The surface this nanobody came to cover was a patch of beta strands and neighbouring loops on a cupin 2 conserved barrel domain-containing protein from the Terrabacteria group. Nothing here was measured: the structures were predicted, and every binding outcome was inferred from them.

Target, possibly one domain of the full protein: MIAEQFFMSAATQKVIEPVIKDENLHYMHMVLPQGEGLPVHRTNATVYMTVVSGILTLQLADETPIRVETKTVLKIPFDVKMDARNEGSEILELFVVKAPAPKA

Starting nanobody: EVQLVESGGGLVQTGDSLRLSCAASGSVSSDDTMAWFRQAPGKQRELVARVFSYGKPQYADFAKVRFTISRDTAKQTVYLQMSSLRPEDTAVYYCAVEGYIGDYWGQGTQVTVSS

Co-folded model of the target and the binder:
Amino acid sequence: MIAEQFFMSAATQKVIEPVIKDENLHYMHMVLPQGEGLPVHRTNATVYMTVVSGILTLQLADETPIRVETKTVLKIPFDVKMDARNEGSEILELFVVKAPAPKA
Amino acid sequence: EVQLVESGGGLVQTGDSLRLSCAASGSVSSDDTMAWFRQAPGKQRELVARVFSYGKPQYADFAKVRFTISRDTAKQTVYLQMSSLRPEDTAVYYCAVEGYIGDYWGQGTQVTVSS
């Protein structure tokens, strides 16, 4: 079959799962319950982050944190300090793509 | 810093079983996915199996029937039970922690399956 299919978990607990990891990109699925988040870090690639459901609280570098709602895609440059978390009351679901793929 | 140490590799015969273990030391997040990859000589590294933080496994098609991945979160250890081994399973098997920030890899353990 020409199309290769990849499946994502339907979990409601915290999940940070790879969906596709190849030479072109890394495609991640994330489920972040209330109060959960990613470790604070600097981006190692250009990041395309989609808020699928819930509300993302995002702080980049020294900027004031912003709240990002569903159906929003963020493009975040390489080498930016990021703090991404769920301060809302609903489960936060994200698709996160790094392209070009970061080198190991 | 995370360090991954694989063990359990070796020389076995076709049809044998083998259990690989990988212990992680350092600050491994309980949210991270743990995985096994393999690389045969002259081939690209390929996924064998991964296990998500909540225990759900995912397998490559070639591994789905013959291999079982499991993890012990308390020991920060992931296992690969391999059965009905074939010569084509000969490879260096690498343990990995797949995190959002980046991946950590072990040094690899050699599995050689003789006919």
């Amino acid at each position: 079959m020409i199309a290769e299919q990849f499946f994502m978990s339907a979990a409601t607990q915290k999940v940070i799962e790879p969906v596709i990891k190849d030479e072109n990109l890394h495609y991640m699925h994330m489920v972040l319950p209330q109060g959960e988040g990613l470790p604070v870090h600097r981006t190692n690639a250009t990041v395309y982050m989609t808020v699928v459901s819930g509300i993302l609280t995002l702080q980049l570098a020294d900027e004031t944190p912003i709240r990002v709602e569903t159906k929003t895609v963020l493009k975040i440059p390489f080498d930016v300090k990021m703090d991404a978390r769920n301060e809302g009351s609903e489960i936060l679901e994200l698709f996160v793509v790094k392209a070009p793929a970061p080198k190991a | 810093e995370v360090q991954l140490v694989e063990s359990g590799g070796g020389l076995v015969q076709t049809g044998d079983s083998l259990r690989l273990s990988c212990a992680a030391s350092g600050s491994v997040s309980s949210d991270d996915t743990m995985a096994w990859f393999r690389q045969a000589p002259g081939k690209q590294r390929e996924l064998v199996a991964r296990v998500f933080s909540y225990g759900k496994p995912q397998y490559a098609d070639f591994a789905k029937v013959r291999f079982t991945i499991s993890r012990d979160t308390a020991k920060q250890t992931v296992y690969l039970q391999m059965s009905s081994l074939r010569p084509e399973d000969t490879a260096v098997y690498y343990c990995a922690v797949e995190g959002y920030i980046g991946d950590y890899w072990g040094q690899g353990t050699q599995v050689t399956v003789s006919s």

Numbering runs sequentially along each chain, without an antibody scheme. Every substitution was made in the binder, on the best design so far, which I call the template. The starting nanobody had no reliable placement on the target.

## Step 1

Threonine 33 to serine in CDR1 was paired with glycine 55 to asparagine in CDR2. Neither old residue had assignable contacts. For this variant, the predicted strength of binding persisted at about the same level. Its placement was also uncertain, and the template stayed.

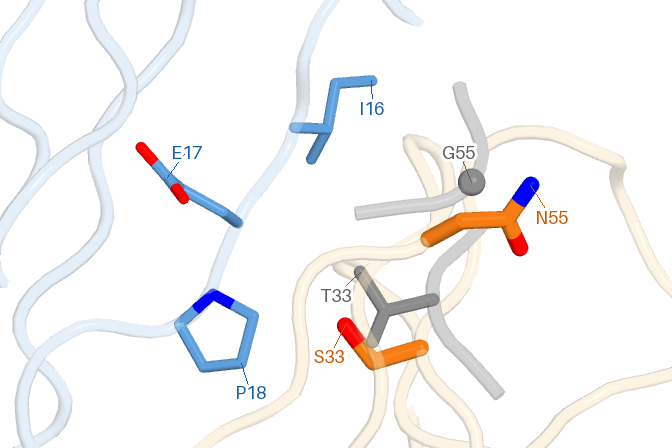
Threonine 33 to serine and glycine 55 to asparagine, with old side chains gray, new ones orange, and target Ile16, Glu17 and Pro18 blue. These views use one predicted model apiece and draw its polar contacts as dashes; some don't hold up in repeat predictions, and the text doesn't count them.

## Step 2

Following phenylalanine 52 to arginine and tyrosine 54 to proline, the binder was predicted to bind more weakly. CDR2 had lost two aromatic rings, but without a dependable pose no contact could explain the result. Both substitutions were dropped.

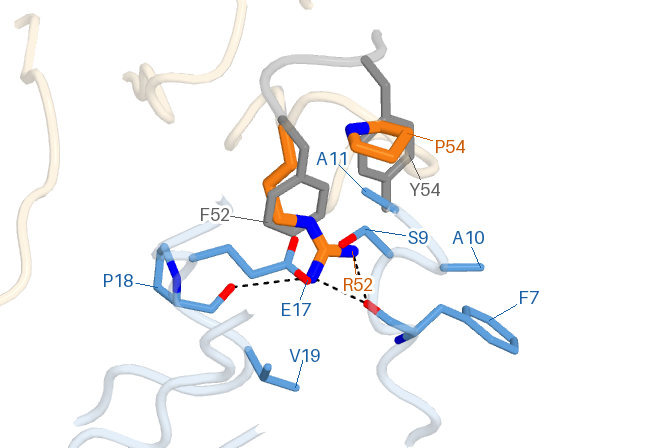
Phenylalanine 52 to arginine and tyrosine 54 to proline near target Phe7, Glu17 and Pro18, with the old binder laid onto the new pose.

## Step 3

This step combined serine 30 to glycine, threonine 33 to serine and glycine 55 to asparagine. With these in place, the binder was expected to bind about as well as before. A pose emerged, with Ser33 grazing target Pro18, but Gly30 and Asn55 found no lasting partners. The template was unchanged.

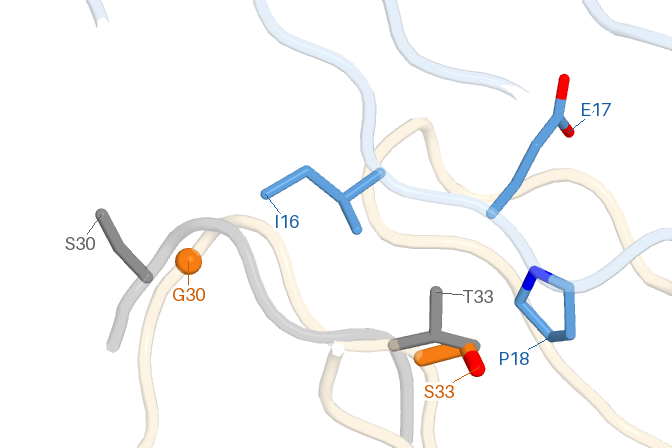
Threonine 33 to serine and serine 30 to glycine, with target Ile16, Glu17 and Pro18.

## Step 4

CDR2 received arginine 50 to methionine, phenylalanine 52 to alanine and tyrosine 54 to phenylalanine. Predicted binding strength shrank, and the variant was set aside. A charge, a ring and a hydroxyl had gone together, with no trustworthy pose to show which mattered.

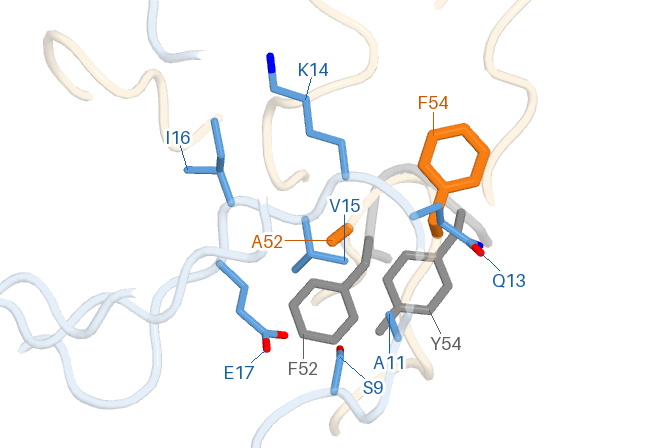
Tyrosine 54 to phenylalanine and phenylalanine 52 to alanine, with target Ala11, Val15 and Glu17.

## Step 5

Following arginine 50 to tyrosine, tyrosine 54 to asparagine and, in CDR3, tyrosine 100 to aspartate, the binder was computed to bind more weakly. Its placement remained unresolved, as did the cause, and the template stood.

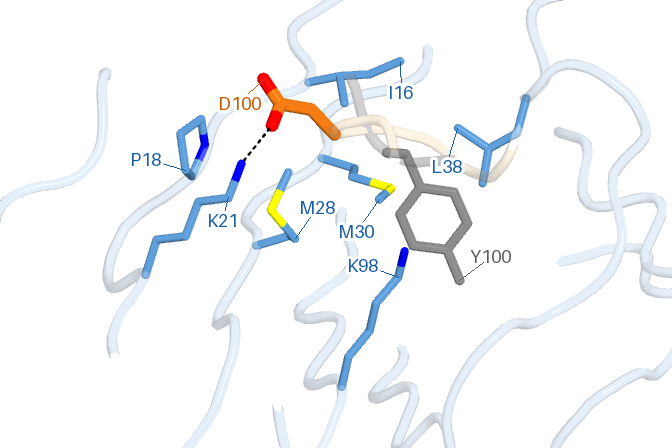
Tyrosine 100 to aspartate, with target Met28, Met30, Leu38 and Lys98.

## Step 6

Serine 53 to threonine accompanied glycine 55 to asparagine in CDR2. With both in place, the binder was predicted to bind better, and it became the template.

Asn55 lay against target Phe6 and Phe7 and hydrogen-bonded to the latter's backbone, while Thr53 made no consistent contact. The amide may have helped secure this target loop. However, Asn55 had brought no gain in steps 1 and 3, so context probably mattered.

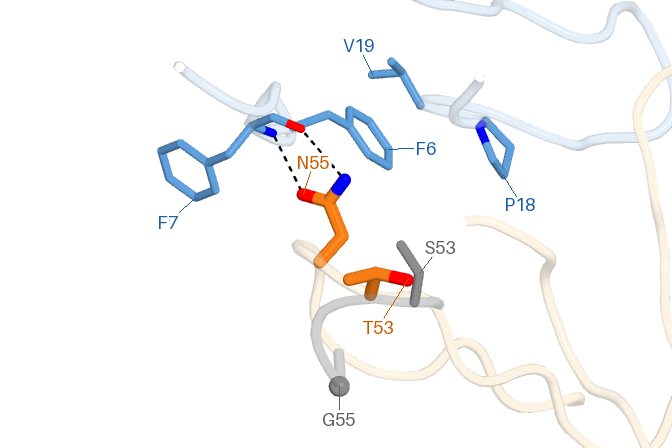
Glycine 55 to asparagine and serine 53 to threonine near target Phe6 and Phe7, with the old binder laid onto the new pose.

## Step 7

Next came arginine 50 to tyrosine and asparagine 55 to valine. Arg50 had rested against target Lys21 despite their like charges, and Asn55 had bonded to the target's Phe7 backbone. Predicted binding strength shrank sharply, and the pair was discarded. No reliable pose remained. Valine's side chain cannot hydrogen-bond, but the change at position 50 could equally have been responsible.

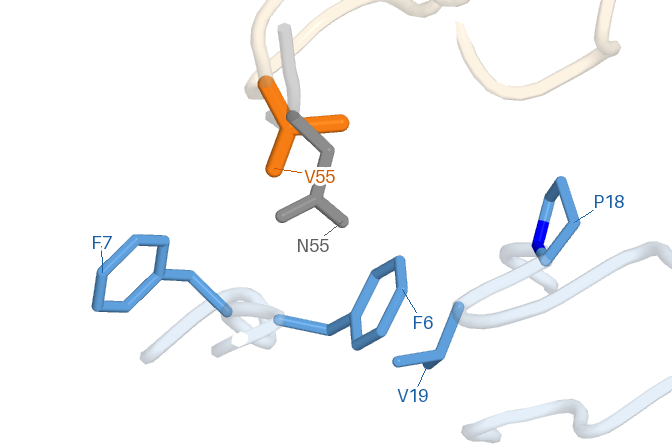
Asparagine 55 to valine near target Phe6 and Phe7, with the variant laid onto the earlier pose.

## Step 8

Arginine 50 to histidine and asparagine 55 to arginine came with tyrosine 100 to glycine. Tyr100 had nestled among target Ile16, Met28, Met30, Val96 and Lys98. Following these substitutions, the binder was modelled to bind more weakly, so the template stayed.

In a shifted pose, His50 brushed target Pro18, while Arg55 formed a salt bridge with target Glu17 and bonded to the target backbone at Phe7 and Pro18. Gly100 only skimmed the largely hydrophobic pocket, and losing the ring plausibly outweighed the new polar contacts.

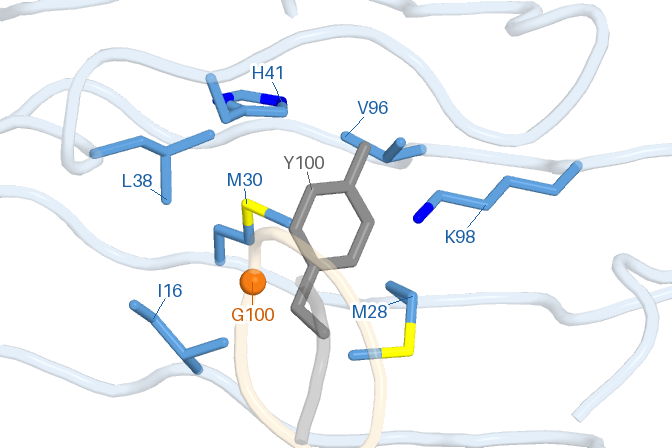
Tyrosine 100 to glycine, with target Ile16, Met28, Met30, Val96 and Lys98.

## Step 9

The substitutions were serine 29 to aspartate, threonine 33 to serine and lysine 56 to arginine. Ser29 had lacked a stable partner, Thr33 had leaned on target Pro18, and Lys56 had grazed target Glu4. With these changes in place, the binder was expected to bind better, and all three were carried forward.

Ser33 kept the proline contact, Asp29 remained unengaged, and Arg56 lay against target Phe7. The pose shifted, bringing Phe52 onto target Glu17 and Tyr54 onto target Ala11. Arginine's flat guanidinium group suits aromatic rings and may have helped, though it was not tested alone.

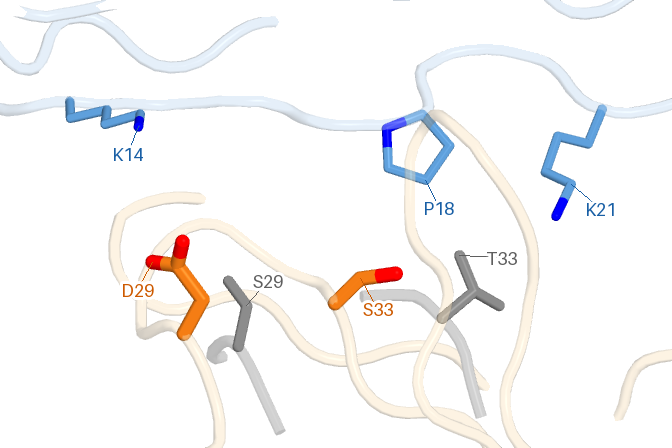
Threonine 33 to serine and serine 29 to aspartate, with target Lys14, Pro18 and Lys21.

## Step 10

Serine 30 to glycine, aspartate 31 to phenylalanine and glycine 102 to glutamate altered CDR1 and CDR3 positions that had no persistent target contact. For this variant, predicted binding strength grew, and it became the template. The new residues made no lasting contacts either, so the interface did not explain the gain.

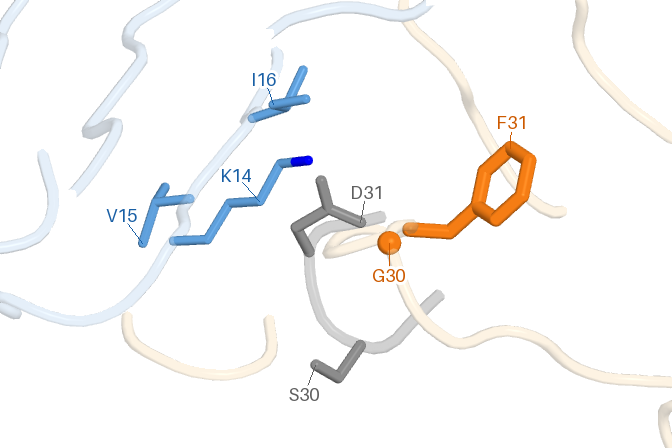
Aspartate 31 to phenylalanine and serine 30 to glycine, with target Lys14, Val15 and Ile16.

## Step 11

Valine 28 to isoleucine, at a noncontacting position, joined tyrosine 54 to glycine and asparagine 55 to glycine. Tyr54 had covered target Ala11, Gln13 and Val15, while Asn55 had hydrogen-bonded to target Phe7 and Glu17. Afterwards, the binder was predicted to bind about as strongly as before, and the template stayed.

None of the new residues engaged the target, but the binder moved and its Asp32 formed a salt bridge with target Lys21. The alternative pose may have compensated for the lost contacts.

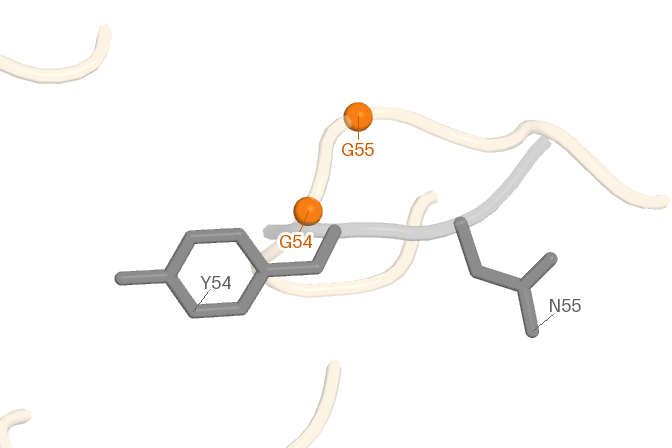
Tyrosine 54 to glycine and asparagine 55 to glycine, with the old binder laid onto the new pose and no target residue close enough to draw.

## Step 12

This step made aspartate 32 to leucine, arginine 56 to glutamine and aspartate 103 to glutamate. Asp32 had bonded to the target's Ile16 backbone, Arg56 had touched target Phe7, and Asp103 had formed a salt bridge with target Lys21. With these in place, the binder was expected to bind far worse and was not kept. It could no longer be placed reliably. Leucine's inability to replace the hydrogen bond was one possible cause.

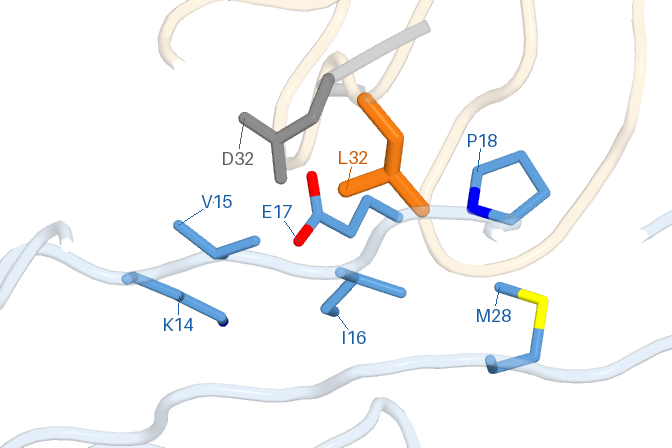
Aspartate 32 to leucine near target Val15 and Ile16, with the variant laid onto the earlier pose.

## Step 13

Tyrosine 54 to asparagine, asparagine 55 to tyrosine and aspartate 103 to tryptophan changed two residues along the target's Ser9 loop and one paired with its Lys21. Computed binding strength shrank greatly, so the template stood. No clear pose survived. Tryptophan cannot form a salt bridge, which may have compounded the CDR2 changes.

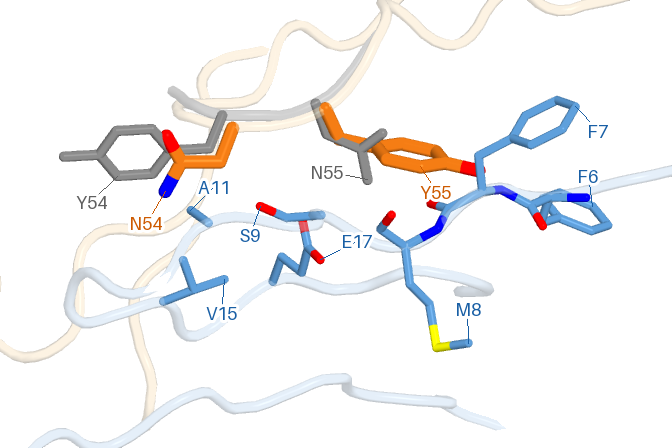
Asparagine 55 to tyrosine and tyrosine 54 to asparagine near target Phe7, Ser9 and Glu17, with the variant laid onto the earlier pose.

## Step 14

Tyrosine 54 to glycine returned with arginine 56 to glutamate and glycine 99 to arginine. Tyr54 and Arg56 had lain along the target's N-terminal loop, and Gly99 had just reached target Lys21. Following these substitutions, the binder was predicted to bind much more weakly, and none was retained.

Gly54 merely brushed target Phe7, Glu56 and Arg99 had no stable partners, and a shift in pose cost Asp32 its hold on target Val15 and Ile16. Since Gly54 had been tolerated in step 11, the charge changes were the likelier cause.

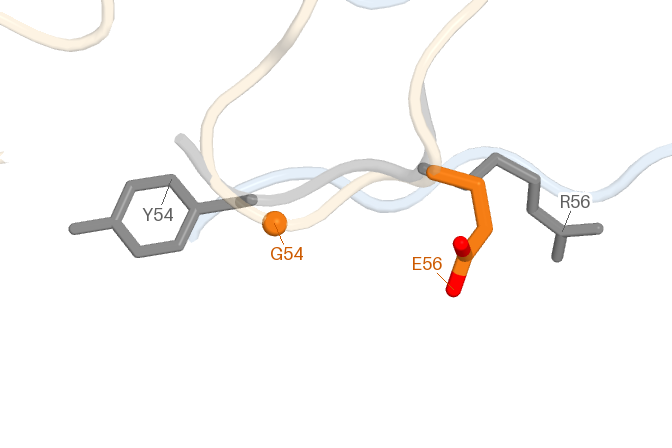
Tyrosine 54 to glycine and arginine 56 to glutamate, with the old binder laid onto the new pose and no target residue close enough to draw.

## Step 15

Tyrosine 54 to phenylalanine came with tyrosine 100 to phenylalanine and isoleucine 101 to threonine. Tyr54 had sat by target Ala11, Tyr100 in the methionine-lined pocket, and Ile101 against target His41. With these in place, the binder was modelled to bind far worse, and the template stayed. The pose became uncertain although both rings remained, suggesting that a hydroxyl or the isoleucine's hydrophobic bulk mattered.

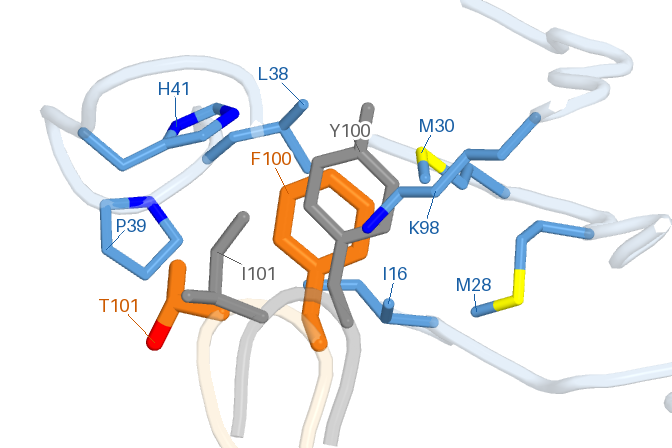
Tyrosine 100 to phenylalanine and isoleucine 101 to threonine, with target Met28, Met30, Leu38 and His41.

## Step 16

Tyrosine 54 to histidine was paired with tyrosine 100 to threonine. In this template, Tyr100 had contacted target Met28, Met30, Leu38, His41, Val96 and Lys98. Predicted binding strength shrank steeply, and both were dropped.

His54 preserved its predecessor's contacts with target Ser9, Ala11, Gln13 and Val15, whereas Thr100 kept only a hydrogen bond from its backbone to target Lys98. That pointed to the emptied pocket as the probable cause.

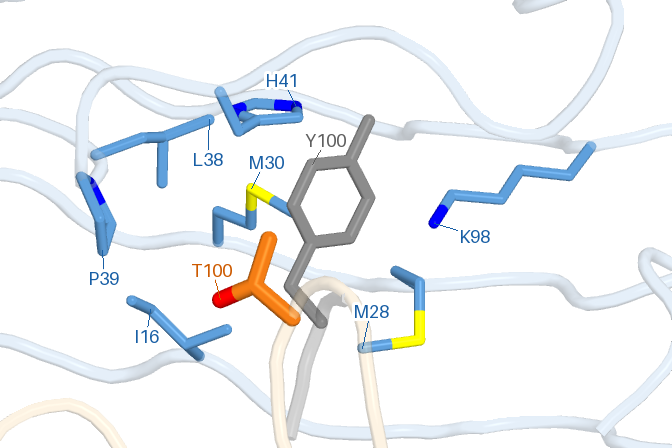
Tyrosine 100 to threonine, with target Met28, Met30, Leu38, His41 and Lys98.

## Step 17

Asparagine 55 to serine and tyrosine 100 to valine replaced a partner of target Glu17 and the pocket-filling ring. Following this pair, the binder was expected to bind more weakly, leaving the template unchanged.

Ser55 still bonded to the target's Phe7 backbone but lost target Glu17. Val100 touched target Ile16 and kept the backbone bond to target Lys98. Although hydrophobic, it was probably too short to fill the pocket.

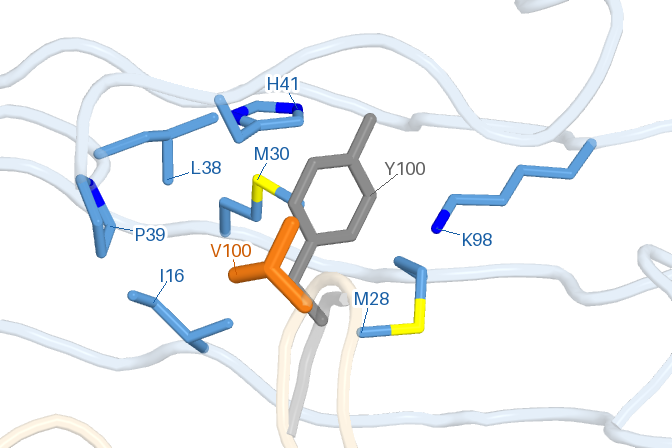
Tyrosine 100 to valine, with target Ile16, Met28, Met30 and Lys98.

## Step 18

Serine 33 to arginine, phenylalanine 52 to lysine and tyrosine 54 to tryptophan came together. Ser33 and Phe52 had both rested on target Pro18, and Tyr54 on target Ala11, Gln13 and Val15. With these in place, the binder was predicted to bind far worse and was set aside. It had no dependable pose, perhaps because long cationic side chains suited the proline's small nonpolar surface poorly.

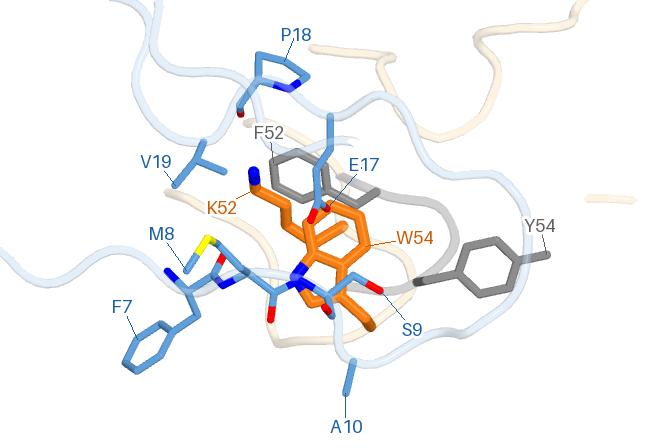
Tyrosine 54 to tryptophan and phenylalanine 52 to lysine near target Ser9, Glu17 and Pro18, with the variant laid onto the earlier pose.

## What the predictions favored

The best design was the template from step 10, carrying the substitutions of steps 6, 9 and 10. It was predicted to bind far better than the start, with moderate confidence in its interface.

Final sequence: EVQLVESGGGLVQTGDSLRLSCAASGSVDGFDSMAWFRQAPGKQRELVARVFTYNRPQYADFAKVRFTISRDTAKQTVYLQMSSLRPEDTAVYYCAVEGYIEDYWGQGTQVTVSS

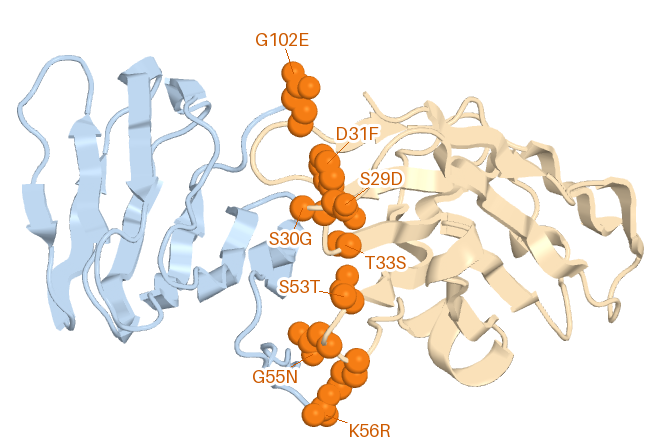
The whole final complex, with the target pale blue, the binder pale orange and side chains that differ from the start as orange spheres.

Because substitutions always came in groups, preferences at single positions remained inferences. The clearest was tyrosine at binder position 100, filling the pocket around target Met28, Met30 and Leu38, with hydrophobic Ile101 against target His41. The binder's acidic Glu98 and Asp103 complemented target Lys21.

The predictions also favored small Ser33 and aromatic Phe52 over target Pro18, and Arg56 against target Phe7. The binder's polar Asp32, Asn55 and Gln58 bonded to the target backbone at Ile16, Phe7 and Val19, respectively. Tyr54 covered target Ala11, Gln13 and Val15, although one alternative pose managed without it and Asn55.

The changes to avoid, by these predictions, were shrinking binder residue 100, putting positive charges over target Pro18, and replacing the binder's Asp32, Arg50, Arg56 or Asp103. Even sets of conservative substitutions could carry a large predicted cost.